The target is a GLPGLI family protein from Flavobacterium.

Target sequence: MRKFLFLTILLVQYSFSQSQYEKNAQCIRTKNLSEKERLTHFPFSKAAQIKIISFKDKSDGTLGHDLMNYMNSIVIGKDTLASNLYDEITNLTPQQINQLTDIIFNYSHKKEPYAIAQAGCYMPRNAIFFLDDNNTIIAWLELCFGCDNYRTSDKKLTIGEYCDQKYDMLKSIFKEAKIQYGITITE

Starting binder sequence: PPIDEIYKMKLIRKIGNLEVYQDEDGRLYIVLKDKDGKPEIVIIPQNAKLEDILEQLKPFVRN

Structure prediction before any mutation:
Amino acid sequence: MRKFLFLTILLVQYSFSQSQYEKNAQCIRTKNLSEKERLTHFPFSKAAQIKIISFKDKSDGTLGHDLMNYMNSIVIGKDTLASNLYDEITNLTPQQINQLTDIIFNYSHKKEPYAIAQAGCYMPRNAIFFLDDNNTIIAWLELCFGCDNYRTSDKKLTIGEYCDQKYDMLKSIFKEAKIQYGITITE
Amino acid sequence: PPIDEIYKMKLIRKIGNLEVYQDEDGRLYIVLKDKDGKPEIVIIPQNAKLEDILEQLKPFVRN
Repeated sequence: MRKFLFLTILLVQYSFSQSQYEKNAQCIRTKNLSEKERLTHFPFSKAAQIKIISFKDKSDGTLGHDLMNYMNSIVIGKDTLASNLYDEITNLTPQQINQLTDIIFNYSHKKEPYAIAQAGCYMPRNAIFFLDDNNTIIAWLELCFGCDNYRTSDKKLTIGEYCDQKYDMLKSIFKEAKIQYGITITE
Repeated sequence: PPIDEIYKMKLIRKIGNLEVYQDEDGRLYIVLKDKDGKPEIVIIPQNAKLEDILEQLKPFVRN
């Protein structure tokens, strides 16, 4: 069940219209970096393959913690993808990589919002892996679509500037790639 | 960032149920707990002043 971020409503309590906040925070194209330029940035500049996954909890512990613990265990630059650990895994196509980098580098808010509210939950089910020519993990991006939050293996890797639809845009890539868990199915 | 990562940052201010954290790059994060103890995160935009945000959040601060 998706939680609403009620703090956004609270920040506009004095009838700064919710419509004005929503207009300012809408995702719009604010830059026109070419595909070539977007691919010069780490980790895209070093990635030979980009894979996306889904990951169900393996234990009865706290939701999402099994994925978090696995991601924490990865030695960047040395480890390869694990065998038989992911519930769904697929390679992004060149077209999907173009979409991903377009979302990250070219989409932002119309006007900087007063503040950005996030839910305090984090129960990730999905991730993006960046692999070099030796099939070694050089970076990862862990996503909680239920909470609209994320973390990465490297501070140079982000999902770009905040805007309201950013997570929905990223989720579309997973959906188009036929990843269901964390996307269309949450159990 | 996930709330557990924010809690590892430097706590620079606490006002009742409201805490302000700062990361190594100087970015500010507010954690505000509701009446049930559930946290909400507010990320301070780079061009916003902390005091302006705190004034807007004042009605939700308890104590």

All structures and binding outcomes here are computer predictions, not measurements.

## Design 1: Pro39→Leu

Pro39→Leu, in a binder loop, leaves predicted affinity about the same. Both residues hydrogen bond to target Gly120 through the backbone, a contact that needs no particular side chain. The starting design remains the template for further mutations.

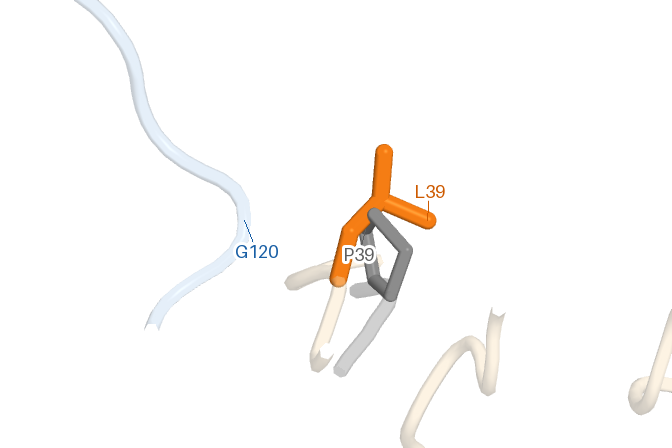
Pro39→Leu beside target Gly120, with the old side chain gray, the new one orange and the target blue. Here and below, any dashes link polar atoms that lie close in one sampled model; a bond that most other predictions lack is treated as absent in the text.

## Design 2: Glu40→Asp and Val42→Ala

With Glu40→Asp and Val42→Ala, both in the binder's fourth strand, the design ranks about level with the template. The shorter side chains pack against target Phe6 instead of Leu7, while binder Phe60 loses target Leu10. This packing seems loosely specified, and neither mutation is kept.

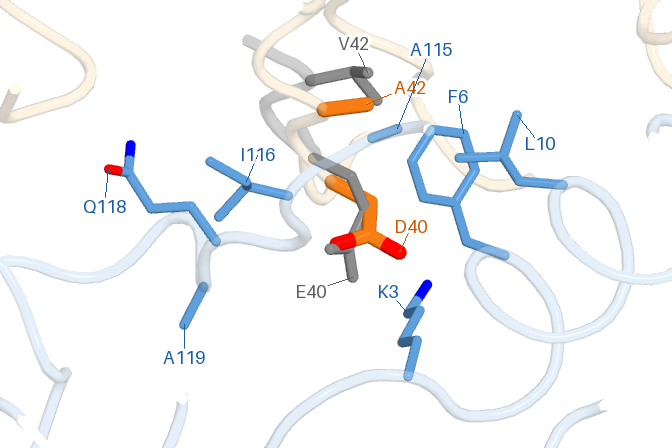
Glu40→Asp and Val42→Ala with target residues including Phe6, Leu10 and Gln118.

## Design 3: Lys38→Arg

Lys38→Arg is expected to make little difference to affinity. It exchanges one positive side chain for another in a loop, and neither holds a lasting contact with the target. The template stays.

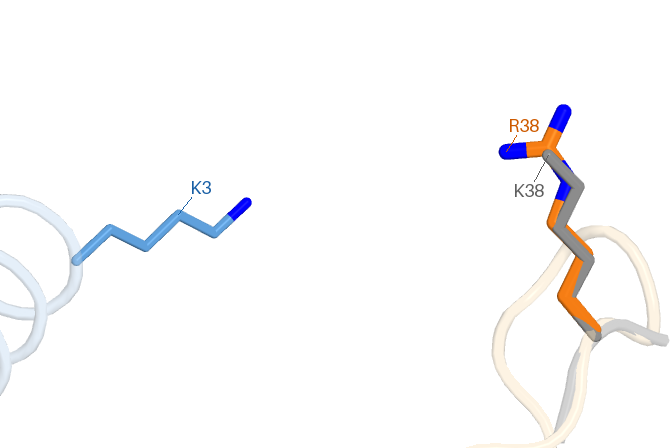
Lys38→Arg with target Lys3.

## Design 4: Glu24→Val and Ile53→Ala

The design with Glu24→Val and Ile53→Ala is predicted to bind much more tightly. Loop residue 24 gives up a salt bridge to target Lys155, and residue 53, in the second helix, stops grazing target Tyr114 and Ala115.

Neither new side chain makes a steady contact, but the binder repositions. Its Ile3, Ile43 and Gln56 now pack against target Gly120, Tyr162 and Tyr21, respectively, while Glu5, Glu40 and Phe60 lose packing. The gain probably comes from this new fit, though neither mutation can be credited alone. This becomes the template.

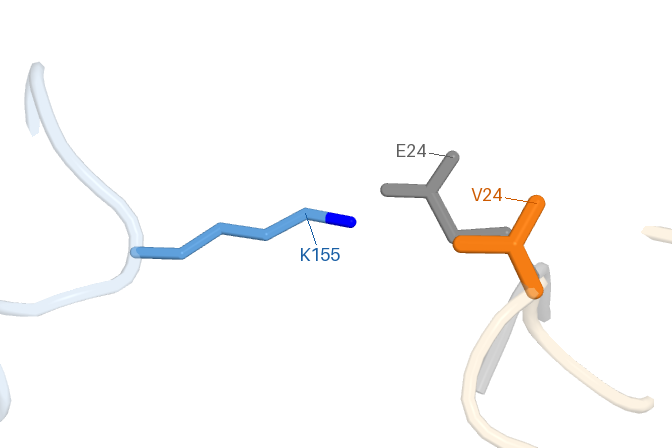
Glu24→Val with target Lys155.

## Design 5: Pro2→Met and Ile43→Leu

Pro2→Met with Ile43→Leu ranks far worse. In the template, Pro2 in the opening loop rests against target Tyr122 and Arg151. Ile43, in the fourth strand, bonds to the backbone of target Ile116 and packs against Gln118 and Tyr162.

The variant cannot be placed reliably. Losing either proline's rigid ring or isoleucine's strand-favoring branched shape could be responsible. Both mutations are dropped.

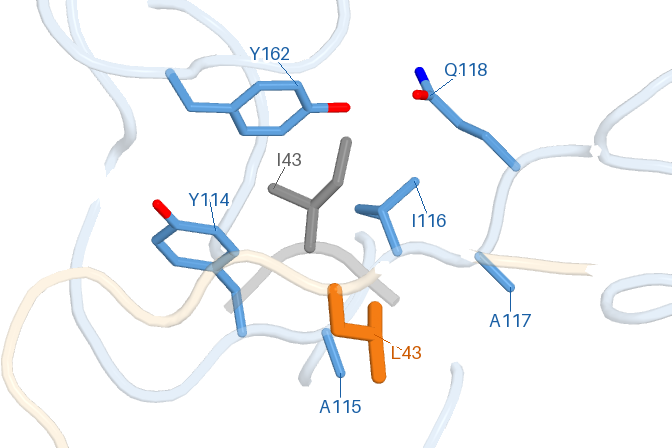
Ile43→Leu, laid onto the template's pose, with target residues including Ile116, Gln118 and Tyr162.

## Design 6: Glu5→Asp and Pro45→Asn

Together, Glu5→Asp and Pro45→Asn are expected to reduce affinity sharply. Glu5, in the first helix, only brushes target Arg151, whereas Pro45, in the fourth strand, packs against target Glu112 and Tyr114.

No dependable binding arrangement emerges. Asparagine may replace the ring's packing poorly, but aspartate is also less suited to a helix, so the cause is unresolved. The template stays.

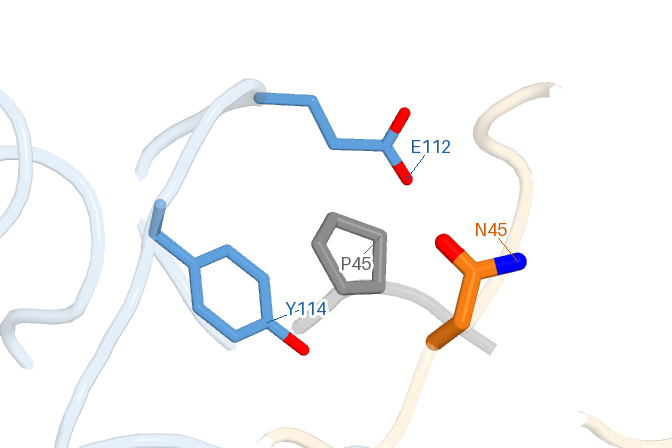
Pro45→Asn, laid onto the template's pose, with target Glu112 and Tyr114.

## Design 7: Val42→Phe

Val42→Phe is expected to give a much weaker binder. Valine, in the fourth strand, lightly touches target Ala115, Ile116 and Ala117. With phenylalanine, the binder's placement becomes uncertain, perhaps because the ring is too bulky beside the target strand. Valine is retained.

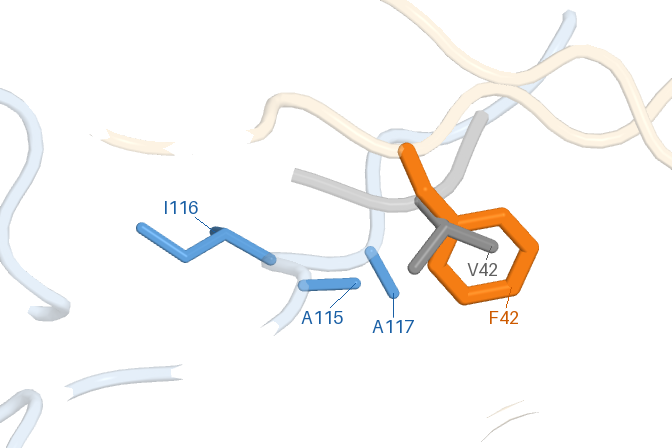
Val42→Phe with target Ala115, Ile116 and Ala117.

## Design 8: Pro39→Ile and Glu40→Gln

Combining Pro39→Ile and Glu40→Gln, where a loop enters the fourth strand, ranks far below the template. Ile39 keeps the backbone bond to target Gly120 and adds packing there. Gln40, like glutamate, only skims the target strand.

Elsewhere, the packing that binder Ile3, Ile43 and Gln56 gained in design 4 disappears, which may outweigh the local addition. The pair is discarded.

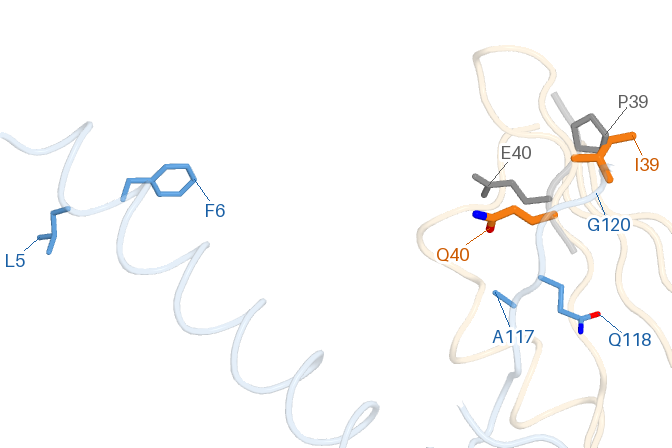
Pro39→Ile and Glu40→Gln with target residues including Ala117, Gln118 and Gly120.

## Design 9: Val24→Tyr

With Val24→Tyr, the design is predicted to bind far more weakly. Neither residue at this loop position steadily touches the target. Binder Glu5 gains a salt bridge to target Arg151, and binder Pro45 trades target Glu112 for His109. These changes do not explain the large drop. Valine stays.

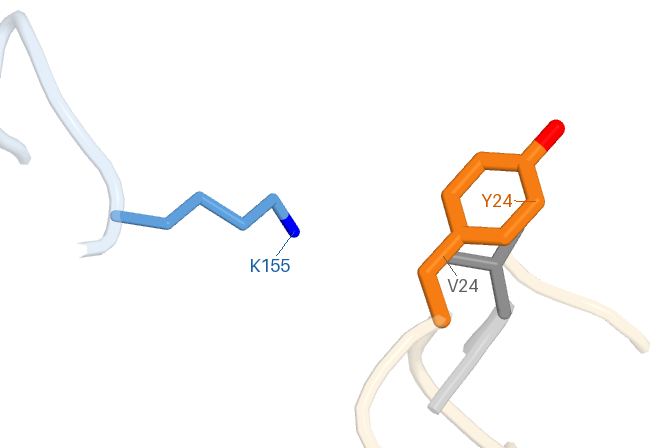
Val24→Tyr with target Lys155.

## Design 10: Glu5→His and Glu40→Ile

A steep fall in affinity is predicted for Glu5→His with Glu40→Ile. In the template, helical Glu5 grazes target Arg151, and strand residue Glu40 grazes target Ala117, Gln118 and Gly120. The variant lacks both negative charges and has no trustworthy placement. Such light contacts say little about why, and neither mutation is kept.

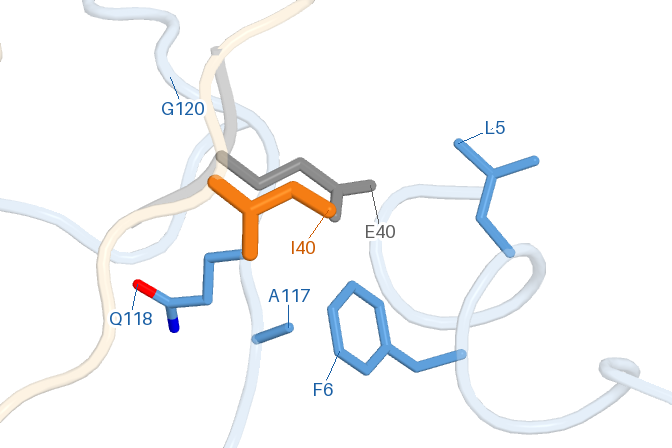
Glu40→Ile, laid onto the template's pose, with target residues including Ala117, Gln118 and Gly120.

## Design 11: Asn47→Lys

Asn47→Lys, in the loop after the fourth strand, is expected to enhance affinity. Asparagine has no stable contact. Lysine packs against target Glu112, Pro113 and Tyr114, and forms backbone hydrogen bonds with the latter two. Its long, positive side chain plausibly suits the surroundings of acidic Glu112, although no salt bridge is seen.

The strand pairing also slides by one residue. Target Gly120 now bonds to binder Glu40 instead of Pro39, and target Gln118 to Val42 instead of Ile41. This is the new template.

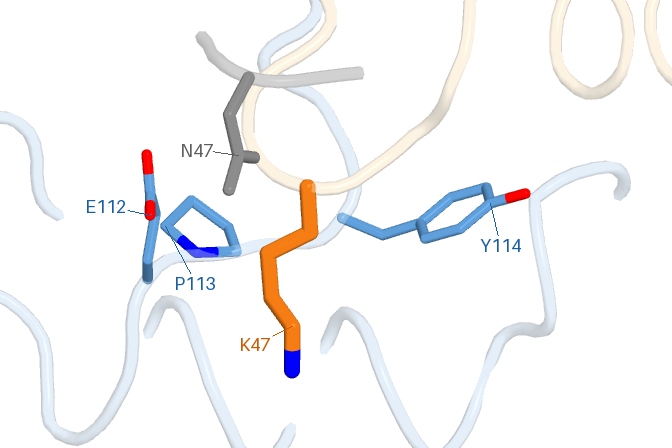
Asn47→Lys with target Glu112, Pro113 and Tyr114, the old binder laid onto the new pose.

## Design 12: Ala53→Val

Ala53→Val, in the second helix, ranks better. Alanine packs against target Phe16, while valine only lightly touches Phe16 and Tyr114, and binder Lys47 loses its packing on Tyr114. A modest nonpolar side chain is reasonable near these rings, but the contacts do not account for the gain. Val53 joins the template.

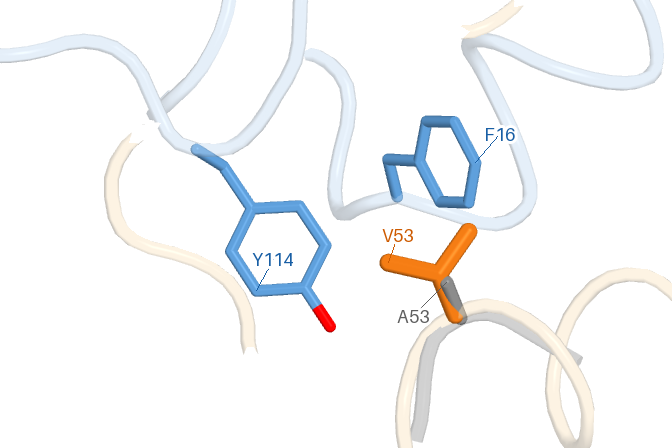
Ala53→Val with target Phe16 and Tyr114.

## Design 13: Glu5→Gln and Gln46→Lys

Glu5→Gln plus Gln46→Lys is predicted to bind much more weakly. Helix position 5 just brushes target Arg151 either way. Loop residue Gln46 packs against target Glu112, Pro113, Ala115 and Ile116 and bonds to the Tyr114 backbone, whereas lysine merely grazes Glu112.

The binder shifts, with Ile41 again paired to target Gln118 and Glu40 losing target Thr8 and Gly120. The contacts point toward position 46, though the mutations are not separated. Both are dropped.

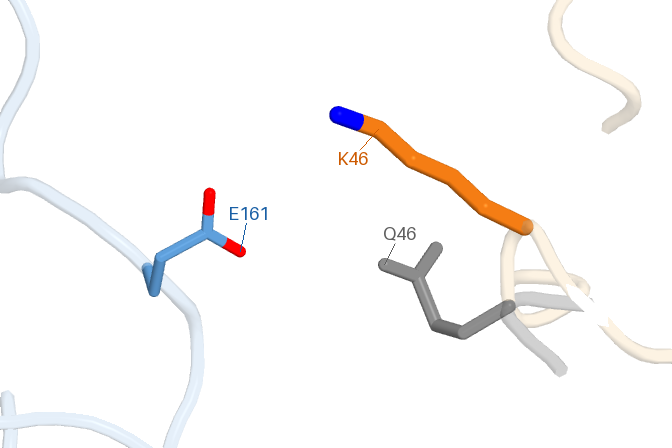
Gln46→Lys with target Glu161, the old binder laid onto the new pose.

## Design 14: Gln46→Leu

Gln46→Leu is expected to reduce affinity. Leucine preserves this loop's backbone bond to target Tyr114 and most of the packing, but loses target Ala115. Farther away, binder Glu40 loses target Thr8, and binder Ile41 loses target Val12. Glutamine's unbranched, neutral side chain may fit here better than either leucine or lysine, and it stays.

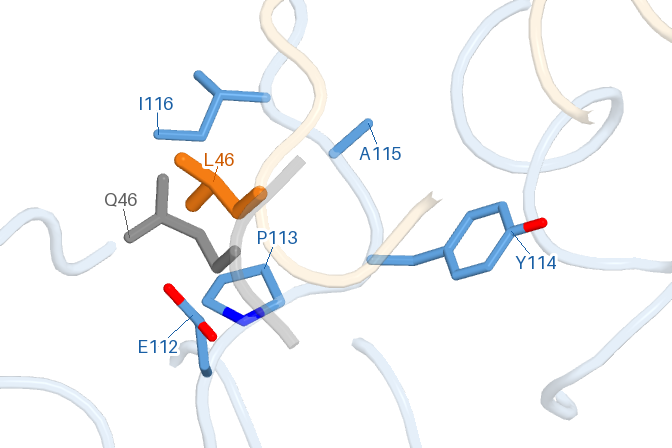
Gln46→Leu with target residues Glu112 through Ile116.

## Design 15: Lys47→Asn

The reversion Lys47→Asn ranks much worse. The loop residue loses its packing on target Glu112 and its backbone bonds to Pro113 and Tyr114. The binder moves, and its Pro39 again takes over from Glu40 at target Gly120. Mirroring design 11, this suggests that lysine helps set the strand alignment. Lys47 is retained.

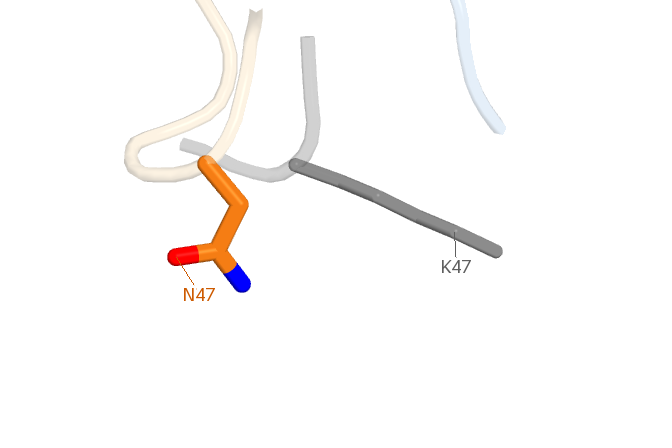
Lys47→Asn, the old binder laid onto the new pose, with no target residue close enough to draw.

## Design 16: Glu40→Ile

On its own, Glu40→Ile is expected to make a far weaker binder. In this template, the strand's glutamate packs against target Leu5 and Thr8, hydrogen bonds to Thr8, and pairs with the Gly120 backbone.

Isoleucine, whose side chain cannot hydrogen bond, packs against target Ala117 instead. The earlier strand alignment returns, and binder Ile41 loses target Ile9 and Val12. Glutamate's polar tip may help hold the newer alignment, and the template is unchanged.

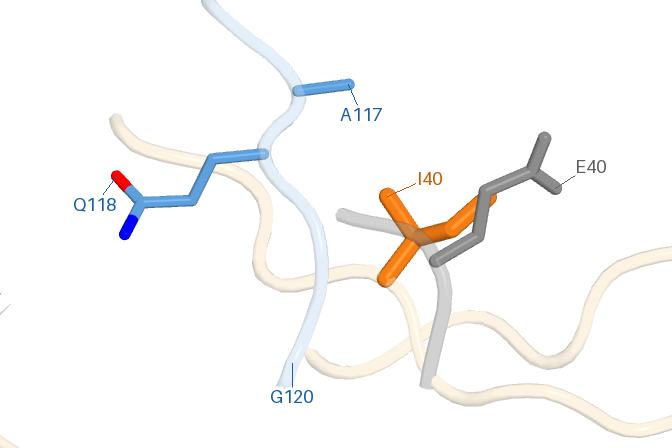
Glu40→Ile with target Ala117, Gln118 and Gly120, the old binder laid onto the new pose.

## What this target wants

Design 12 is the best overall, predicted to bind far more tightly than the start, with a confidently modelled interface. It carries Glu24→Val, Asn47→Lys and Ile53→Val, the last by way of alanine.

Final binder sequence: PPIDEIYKMKLIRKIGNLEVYQDVDGRLYIVLKDKDGKPEIVIIPQKAKLEDVLEQLKPFVRN

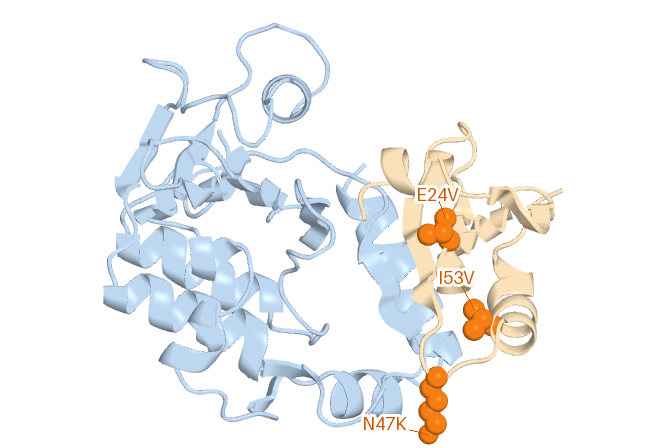
The final complex, with the target pale blue, the binder pale orange and side chains that differ from the start as orange spheres.

The predictions favor a binder strand whose Glu40, Val42 and Ile44 pair through the backbone with target Gly120, Gln118 and Ile116. The following loop extends this pairing, with neutral Gln46, long and positive Lys47, and Ala48 all bonding to target Tyr114. At position 40, glutamate also supplies a hydrogen bond to target Thr8.

Nonpolar binder residues Ile41, Ile43, Leu57 and Phe60 cover the target helix at Ile9, Leu11, Val12 and Phe16. Binder Gln56 hydrogen bonds to target Tyr114, and Pro2 rests against target Tyr122, Tyr150 and Arg151.

Away from these close contacts, the predictions favor valine at binder positions 24 and 53, for reasons that remain unclear. They disfavor tyrosine at 24 and phenylalanine at 42, both tried in an earlier pose, along with isoleucine at 40, leucine at 46 and asparagine at 47. Above all, they favor preserving the strand alignment, since each variant that slips out of it ranks far worse.